# Shaping a minibinder for a VapC toxin

The target is a type II toxin-antitoxin system VapC family toxin from Nakamurella aerolata.

Target sequence: MVYLIGGAHPNRQRSQIVLDELVLADTPLATDAEVFQEILHRYGAIDRPDAVQPAFATLEGLVDEVFPIGMTEVRAAKNMMVEGRRVGARAALHVASMRTNDVHRIFTFDRGFDRFLDLDRIA

Starting binder: MSEEEERKRRAKVFAVYLKNLLRHRLGISKEEAEAILAKNVESVEILKDGKPKVRFKKDADKDVEKFIKELAKELQ

Backbone model:
Amino acid sequence: MVYLIGGAHPNRQRSQIVLDELVLADTPLATDAEVFQEILHRYGAIDRPDAVQPAFATLEGLVDEVFPIGMTEVRAAKNMMVEGRRVGARAALHVASMRTNDVHRIFTFDRGFDRFLDLDRIA
Amino acid sequence: MSEEEERKRRAKVFAVYLKNLLRHRLGISKEEAEAILAKNVESVEILKDGKPKVRFKKDADKDVEKFIKELAKELQ
Repeated sequence: MVYLIGGAHPNRQRSQIVLDELVLADTPLATDAEVFQEILHRYGAIDRPDAVQPAFATLEGLVDEVFPIGMTEVRAAKNMMVEGRRVGARAALHVASMRTNDVHRIFTFDRGFDRFLDLDRIA
Repeated sequence: MSEEEERKRRAKVFAVYLKNLLRHRLGISKEEAEAILAKNVESVEILKDGKPKVRFKKDADKDVEKFIKELAKELQ
């Protein structure tokens, strides 16, 4: 199973090529509810609420699983931020969700995930 | 790497998106979503203008056909 974050930009050409290959290879894909909150935040911030529905539909169609974010994940993220140096809140939430659901592979161009030794970043 | 081959690849990808969206919206299993699509959908194509087209079987359930058309619309 491969975890997706930051996939809220469906028209990025390189990301789409890799995602299409994962889909056609029947690779199980997962994300979490925080990615959907990021979509809401982004399109709200640029006054484009009309873009929310197609972004939601595309991401829902792309993934096999959308994991919930609850206080278990939030507390784990808090601990990562308190104990770690320069761990961002969104990254900590995604890592916490991956660990809760025993997912270790992540598709992202964000090299900040390389610091987590229990994860395998693919790009 | 013909245009025809590329449209076939895109059609396969679109069919997977449609299946997953159907699965999530109805709260059903992957196998149940596959069965609904197999029973009602004849084919999925990408037309020369780049638009996806879902072709329905003659005996497709009309309510299911309408619902699938709506989901396909959300993906565009």

All structures and binding effects here are computer predictions, not measurements.

## 1. L21V + R25H

On the binder's first helix, L21 rests against target A57 and E60, while R25 forms a salt bridge with that glutamate. These changes likely make a much looser binder than the parent, the best design so far. No reliable bound arrangement emerges. Valine's shorter reach and histidine's usual lack of charge could both contribute.

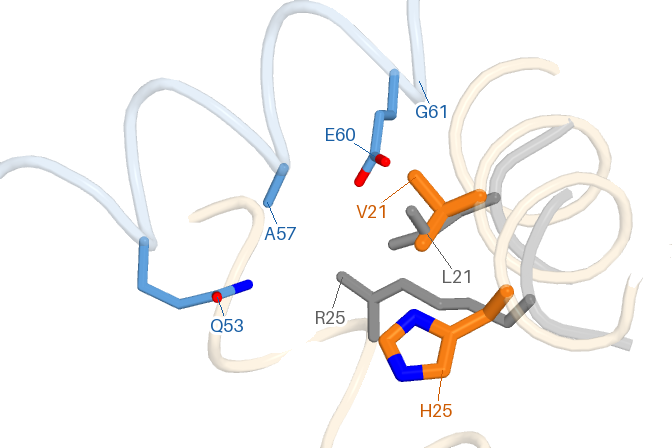
L21V + R25H near target A57 and E60, with old side chains gray, new ones orange and target residues blue. Throughout, dashed lines are the polar contacts of just the one model drawn; the discussion ignores those that don't recur across predictions.

## 2. Y17E + L21Q

Binder Y17 lies against target G61 and L62, one helical turn from L21. This sequence is predicted to bind far more loosely, and its placement is uncertain. Polar replacements probably cover this patch poorly, and target E60 may repel the added glutamate.

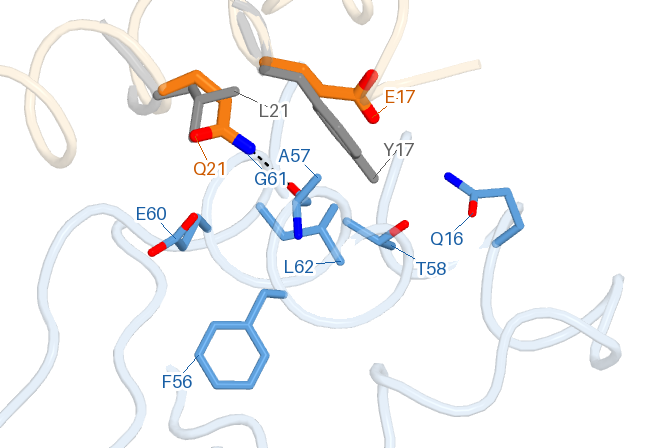
Y17E + L21Q beside target A57, E60, G61 and L62.

## 3. N20S + L21R + H24Y + E74Y

Near L21, binder N20 hydrogen-bonds to the target backbone at G61, and H24 does so at E60 and V63. On the third helix, E74 bonds to target Q53. Given these changes, the model expects greatly diminished binding and cannot settle on a complex. Backbone hydrogen bonds need precise geometry, which serine and tyrosine may fail to supply.

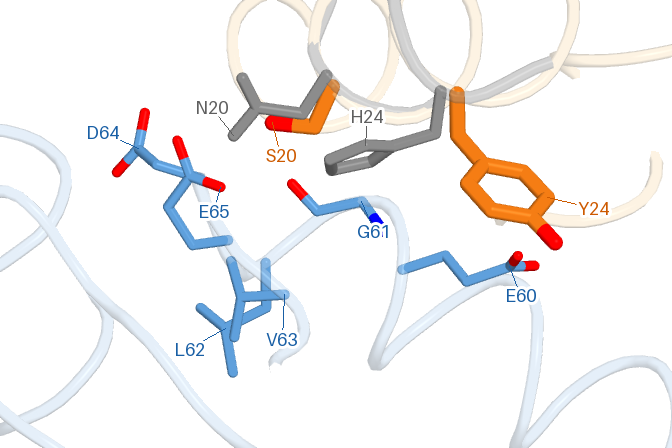
H24Y and N20S, overlaid on the parent's pose, near target E60 through E65.

## 4. V13Y + L21I + L75I

Binder V13 touches target D20 and L24, while L21 and the third helix's L75 both meet target A57. The predicted effect on affinity is detrimental. Y13 hydrogen-bonds to target Q16 and D20 and packs more widely, but neither isoleucine holds target A57, and binder V16 leaves target V23. Those losses may outweigh the gains.

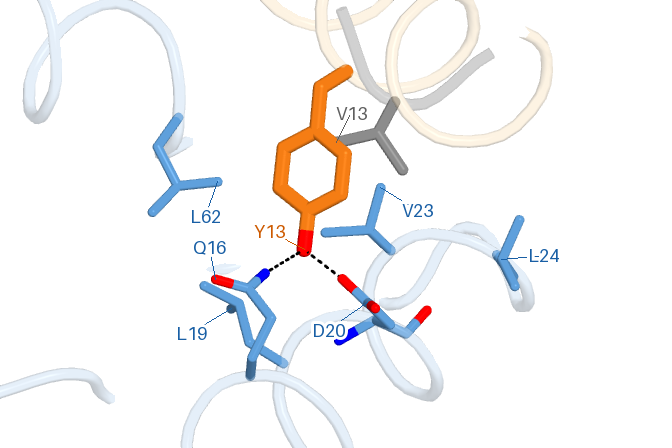
V13Y among target Q16, L19, D20 and V23.

## 5. N20D + R23F

Binder N20 and R23 hydrogen-bond to the target backbone at G61 and D64, respectively. Changing both weakens predicted binding and leaves no dependable pose. Neither new side chain can donate a hydrogen bond to a backbone carbonyl, a plausible cause.

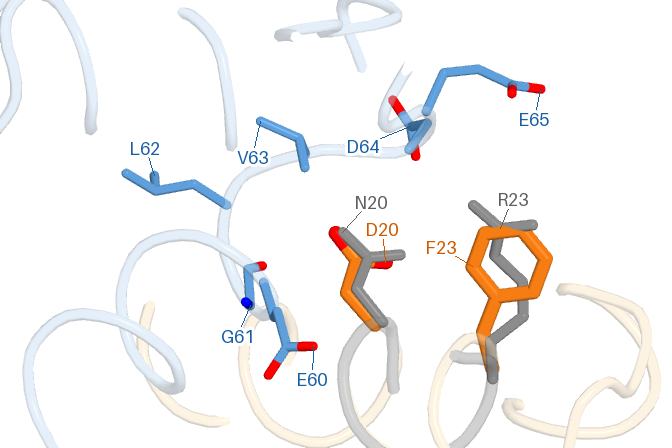
N20D + R23F beside target G61 and D64.

## 6. R9N + Y17I + N20D + E74Q

Binder R9 grazes target E21 and L24, Y17 and N20 meet target G61, and E74 bonds to target Q53. This set is predicted to fall far short of the parent. With no trustworthy complex the cause is unclear, though aspartate again removes a hydrogen-bond donor near an acidic surface.

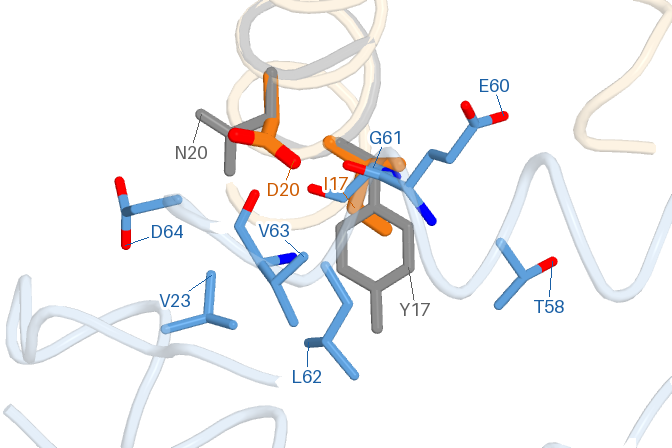
Y17I and N20D, overlaid on the parent's pose, near target G61, L62 and D64.

## 7. L21P + K30E + L75S

Binder L21 and L75 share target A57, and K30, on the second helix, pairs with target D26. The changes likely make a far looser binder. Its position is unresolved, but proline could distort the first helix, glutamate could repel target D26, and serine offers little hydrophobic surface.

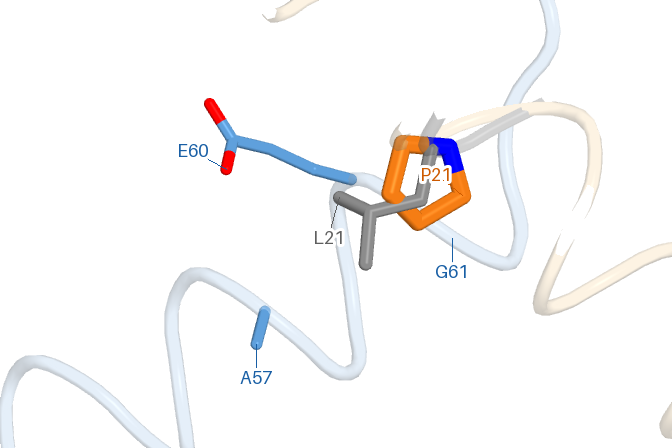
L21P beside target A57, E60 and G61.

## 8. E6L + V16W + Y17L + E74Q

Binder V16 touches target V23, Y17 covers target G61 and L62, and E74 bonds to target Q53. E6 has no lasting partner. This sequence is predicted to bind more tightly and becomes the parent.

W16 spans target V23 and D26, although binder K30 loses its salt bridge. L17 and Q74 keep their predecessors' partners, and L6 stays free. Tryptophan's broad ring may help, but the changes are not tested separately.

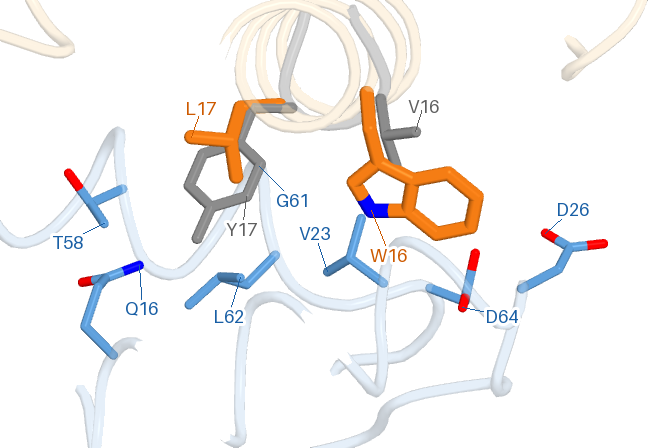
V16W and Y17L near target V23, D26, G61 and L62.

## 9. L17R + I68L

Binder L17 sits against target G61 and L62, while I68, on the third helix, is off the interface. The model expects sharply diminished binding. R17 keeps only target G61, and binder N20 and H24 each lose a bond to the target backbone. A long, charged side chain probably fits poorly beside target L62.

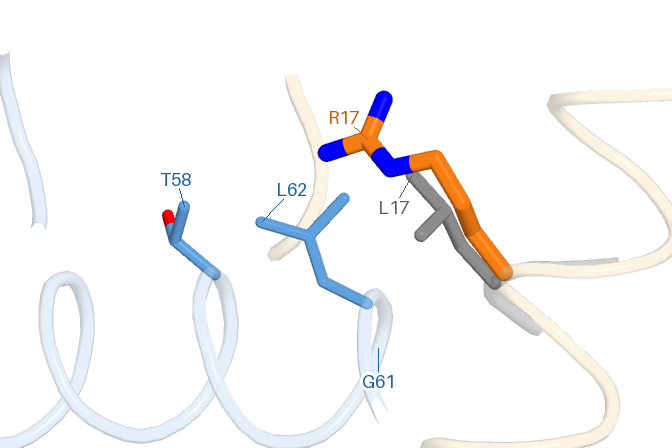
L17R beside target T58, G61 and L62.

## 10. R9E + L75S

Binder R9 leans on target L24, and L75 on target A57. The computed effect on affinity is strongly detrimental. E9 keeps its contact, but S75 only skims the surface and binder L17 slips off target L62. Reduced hydrophobic packing is a likely contributor.

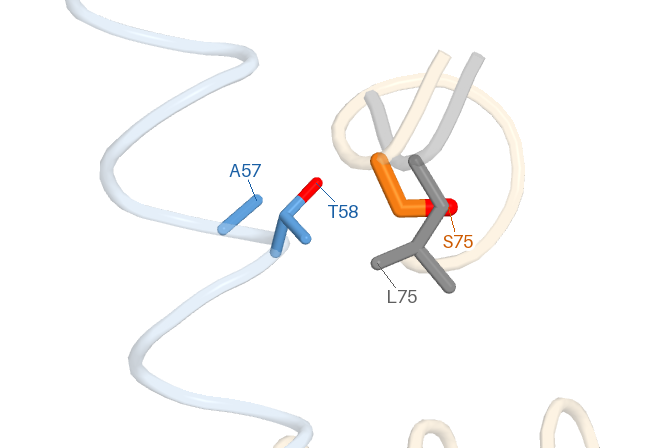
L75S near target A57 and T58.

## 11. V13N + L75N

Binder V13 nestles among target D20, V23 and L24, and L75 meets target A57. The two asparagines greatly weaken predicted binding, with no convincing placement of the binder. Their amides may be costly to bury against partly nonpolar surfaces.

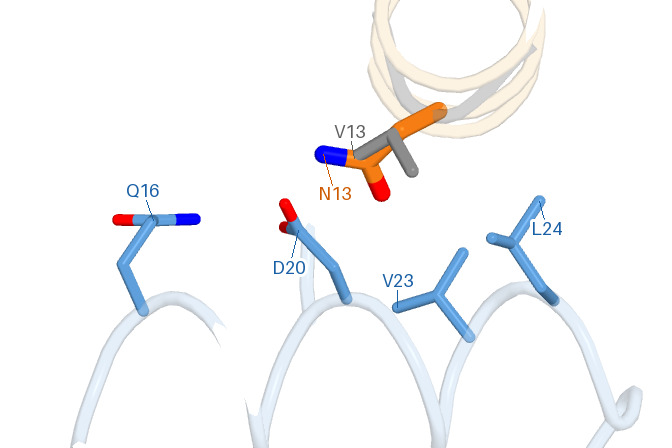
V13N, overlaid on the parent's pose, near target D20, V23 and L24.

## 12. W16V + R23A

Binder W16 covers target V23 and D26, and R23 bonds to the backbone of target D64. The pair is predicted to underperform the parent by a wide margin. V16 reaches only target V23, and A23 holds nothing. A new salt bridge from binder K30 to target D64 apparently cannot compensate.

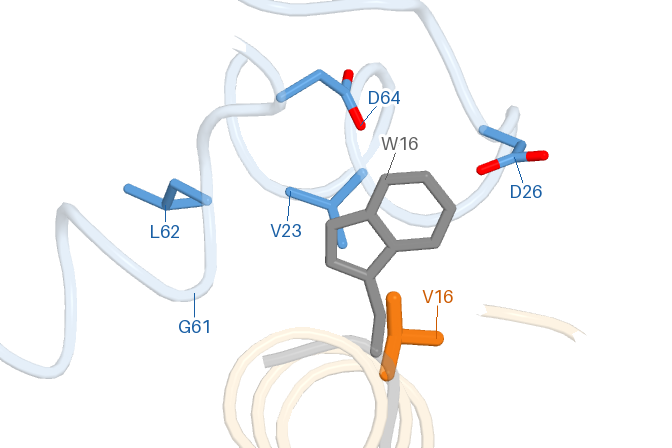
W16V beside target V23 and D26.

## 13. R9Q + W16V + K51L + Q74E

Besides W16, this design changes binder R9, which touches target L24, Q74, which bonds to target Q53, and K51, a strand residue off the interface. It likely makes a looser binder. Q9 keeps its contact and L51 makes none, but V16 loses target D26 and E74 loses the hydrogen bond. Both returns to valine suggest that the large ring is useful.

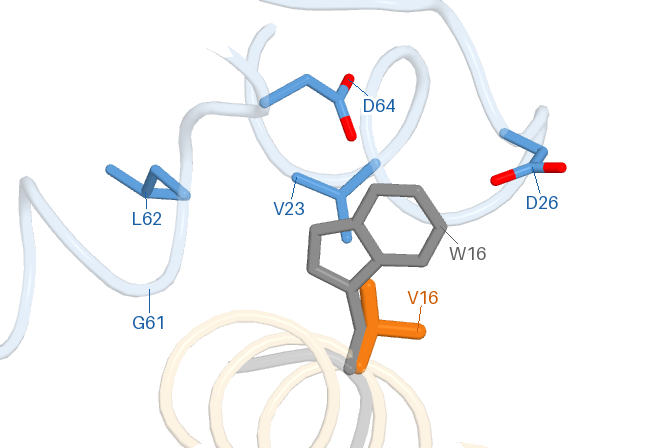
W16V with target V23, D26 and L62.

## 14. L21V + L75F

Binder L21 touches target A57 and E60, and L75 shares that alanine. This sequence is predicted to bind more loosely. F75 adds target T58, while V21 loses target A57. Valine may be too short, although phenylalanine's bulk could also carry a cost.

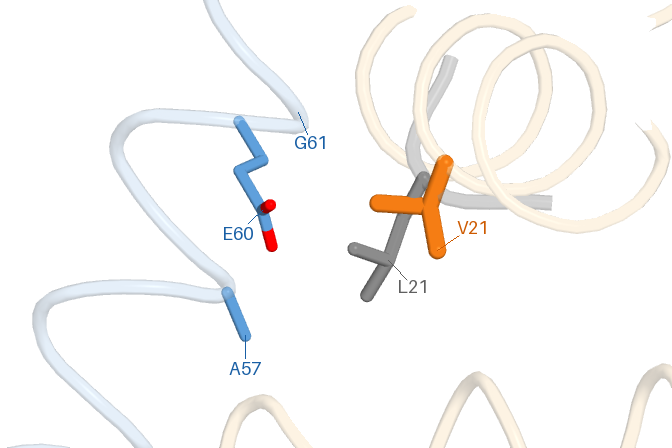
L21V near target A57, E60 and G61.

## 15. K12I + V13T

Binder K12 rests on target L24, and V13 on target D20, V23 and L24. The model expects improved binding, and this design becomes the parent.

T13 hydrogen-bonds to target D20 while still touching V23, and I12 only brushes the surface. Binder W16 gains target L29 and L62. Threonine may suit this mixed patch because it adds a hydroxyl while keeping valine's shape.

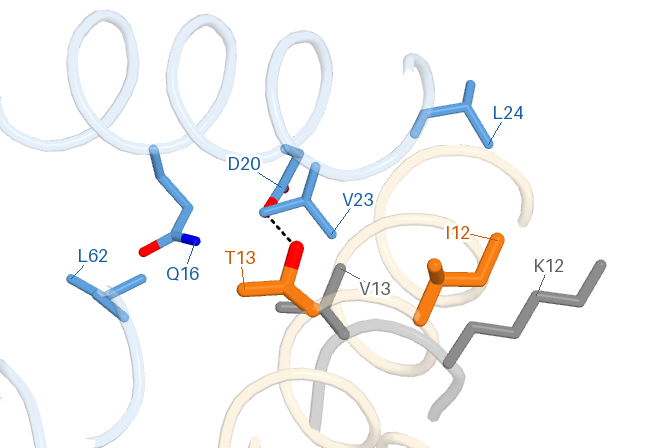
K12I + V13T beside target D20, V23 and L24.

## 16. R9V + N20H + L21A + K30W

Binder R9 and K30 now form salt bridges with target E21 and D26. N20 bonds to the target backbone at G61 and V63, and L21 touches target E60 and G61. The expected effect on affinity is severely detrimental, and the complex is poorly defined. Removing two positive charges and trimming the leucine could each matter, as could histidine's geometry.

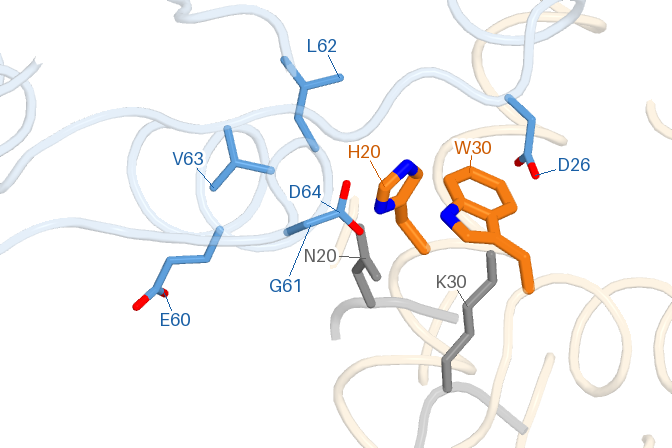
N20H and K30W near target D26, G61 and V63.

## 17. L6I + L21R + H24W + K30N

Binder L6 grazes target I17, L21 touches target E60 and G61, H24 bonds to the target backbone, and K30 pairs with target D26. These changes substantially weaken predicted binding.

R21 forms a salt bridge with target E60, but binder R25 loses its own. W24 keeps the bond to target E60 but not V63, and I6 and N30 have no steady partners. The new bridge seems merely to replace an old one, leaving other losses uncompensated.

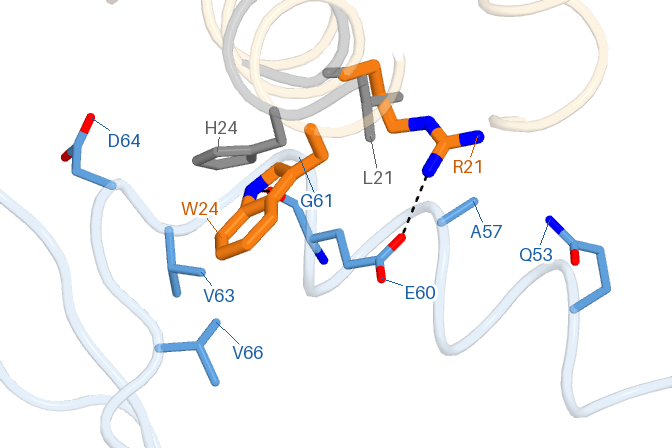
L21R and H24W among target A57, E60, V63 and V66.

## 18. R10E + I12K + N20R

Binder R10 touches target Q16, I12 skims target V23 and L24, and N20 bonds to the target backbone at G61 and V63. This set is predicted to outperform the parent and is carried forward.

The binder shifts. R20 lies against target L29 and L62, bonds to the L62 backbone and forms a salt bridge with target D64. Binder E10 and E3 pair with target R12, while K12 stays peripheral and T13 loses its bond to target D20. Better charge matching is a plausible explanation.

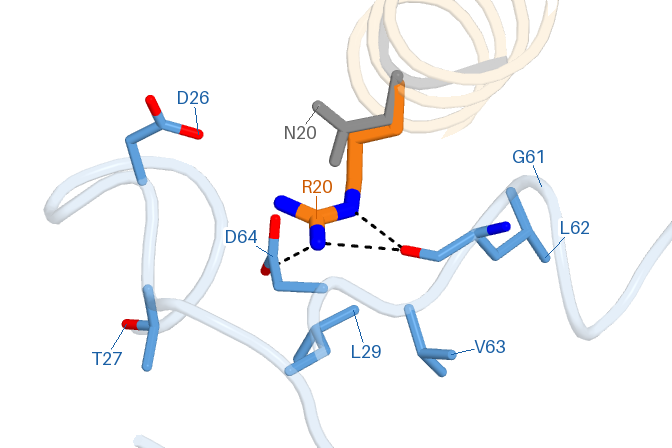
N20R near target L29, L62 and D64, with the old binder overlaid on the new pose.

## What this target wants

Design 18 is the best overall, with a confidently modelled interface and far better predicted binding than the start. It carries E6L + R10E + V13T + V16W + Y17L + N20R + E74Q.

Final binder: MSEEELRKREAKTFAWLLKRLLRHRLGISKEEAEAILAKNVESVEILKDGKPKVRFKKDADKDVEKFIKELAKQLQ

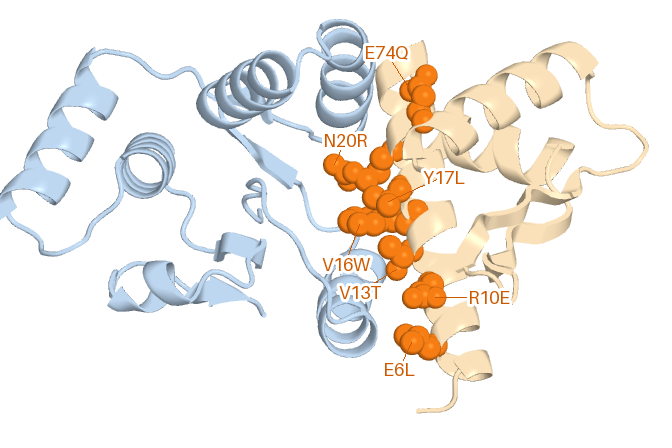
The final complex, with the target pale blue, the binder pale orange and side chains that differ from the start as orange spheres.

The predictions favor an interface carried by the binder's first helix, though every change comes in a group, so individual preferences are inferences. At its center, they favor a broad aromatic W16 against target L22, V23 and L29, and leucines at 17, 21 and the third helix's 75 around target L62. Compact T13 combines packing with a hydrogen bond to target Q16, and H24 lies along target G61 through D64.

Around that center, they favor complementary charges: binder E3 and E10 for target R12, R9 for target D20, K30 for target D26, and a long, hydrogen-bond-donating R20 for target D64.

They disfavor designs that put charge at binder position 17, aspartate at 20 or proline within the first helix, or that shrink W16. Every design replacing L21, R23, H24 or L75 is predicted to bind less well, even when it gains new contacts.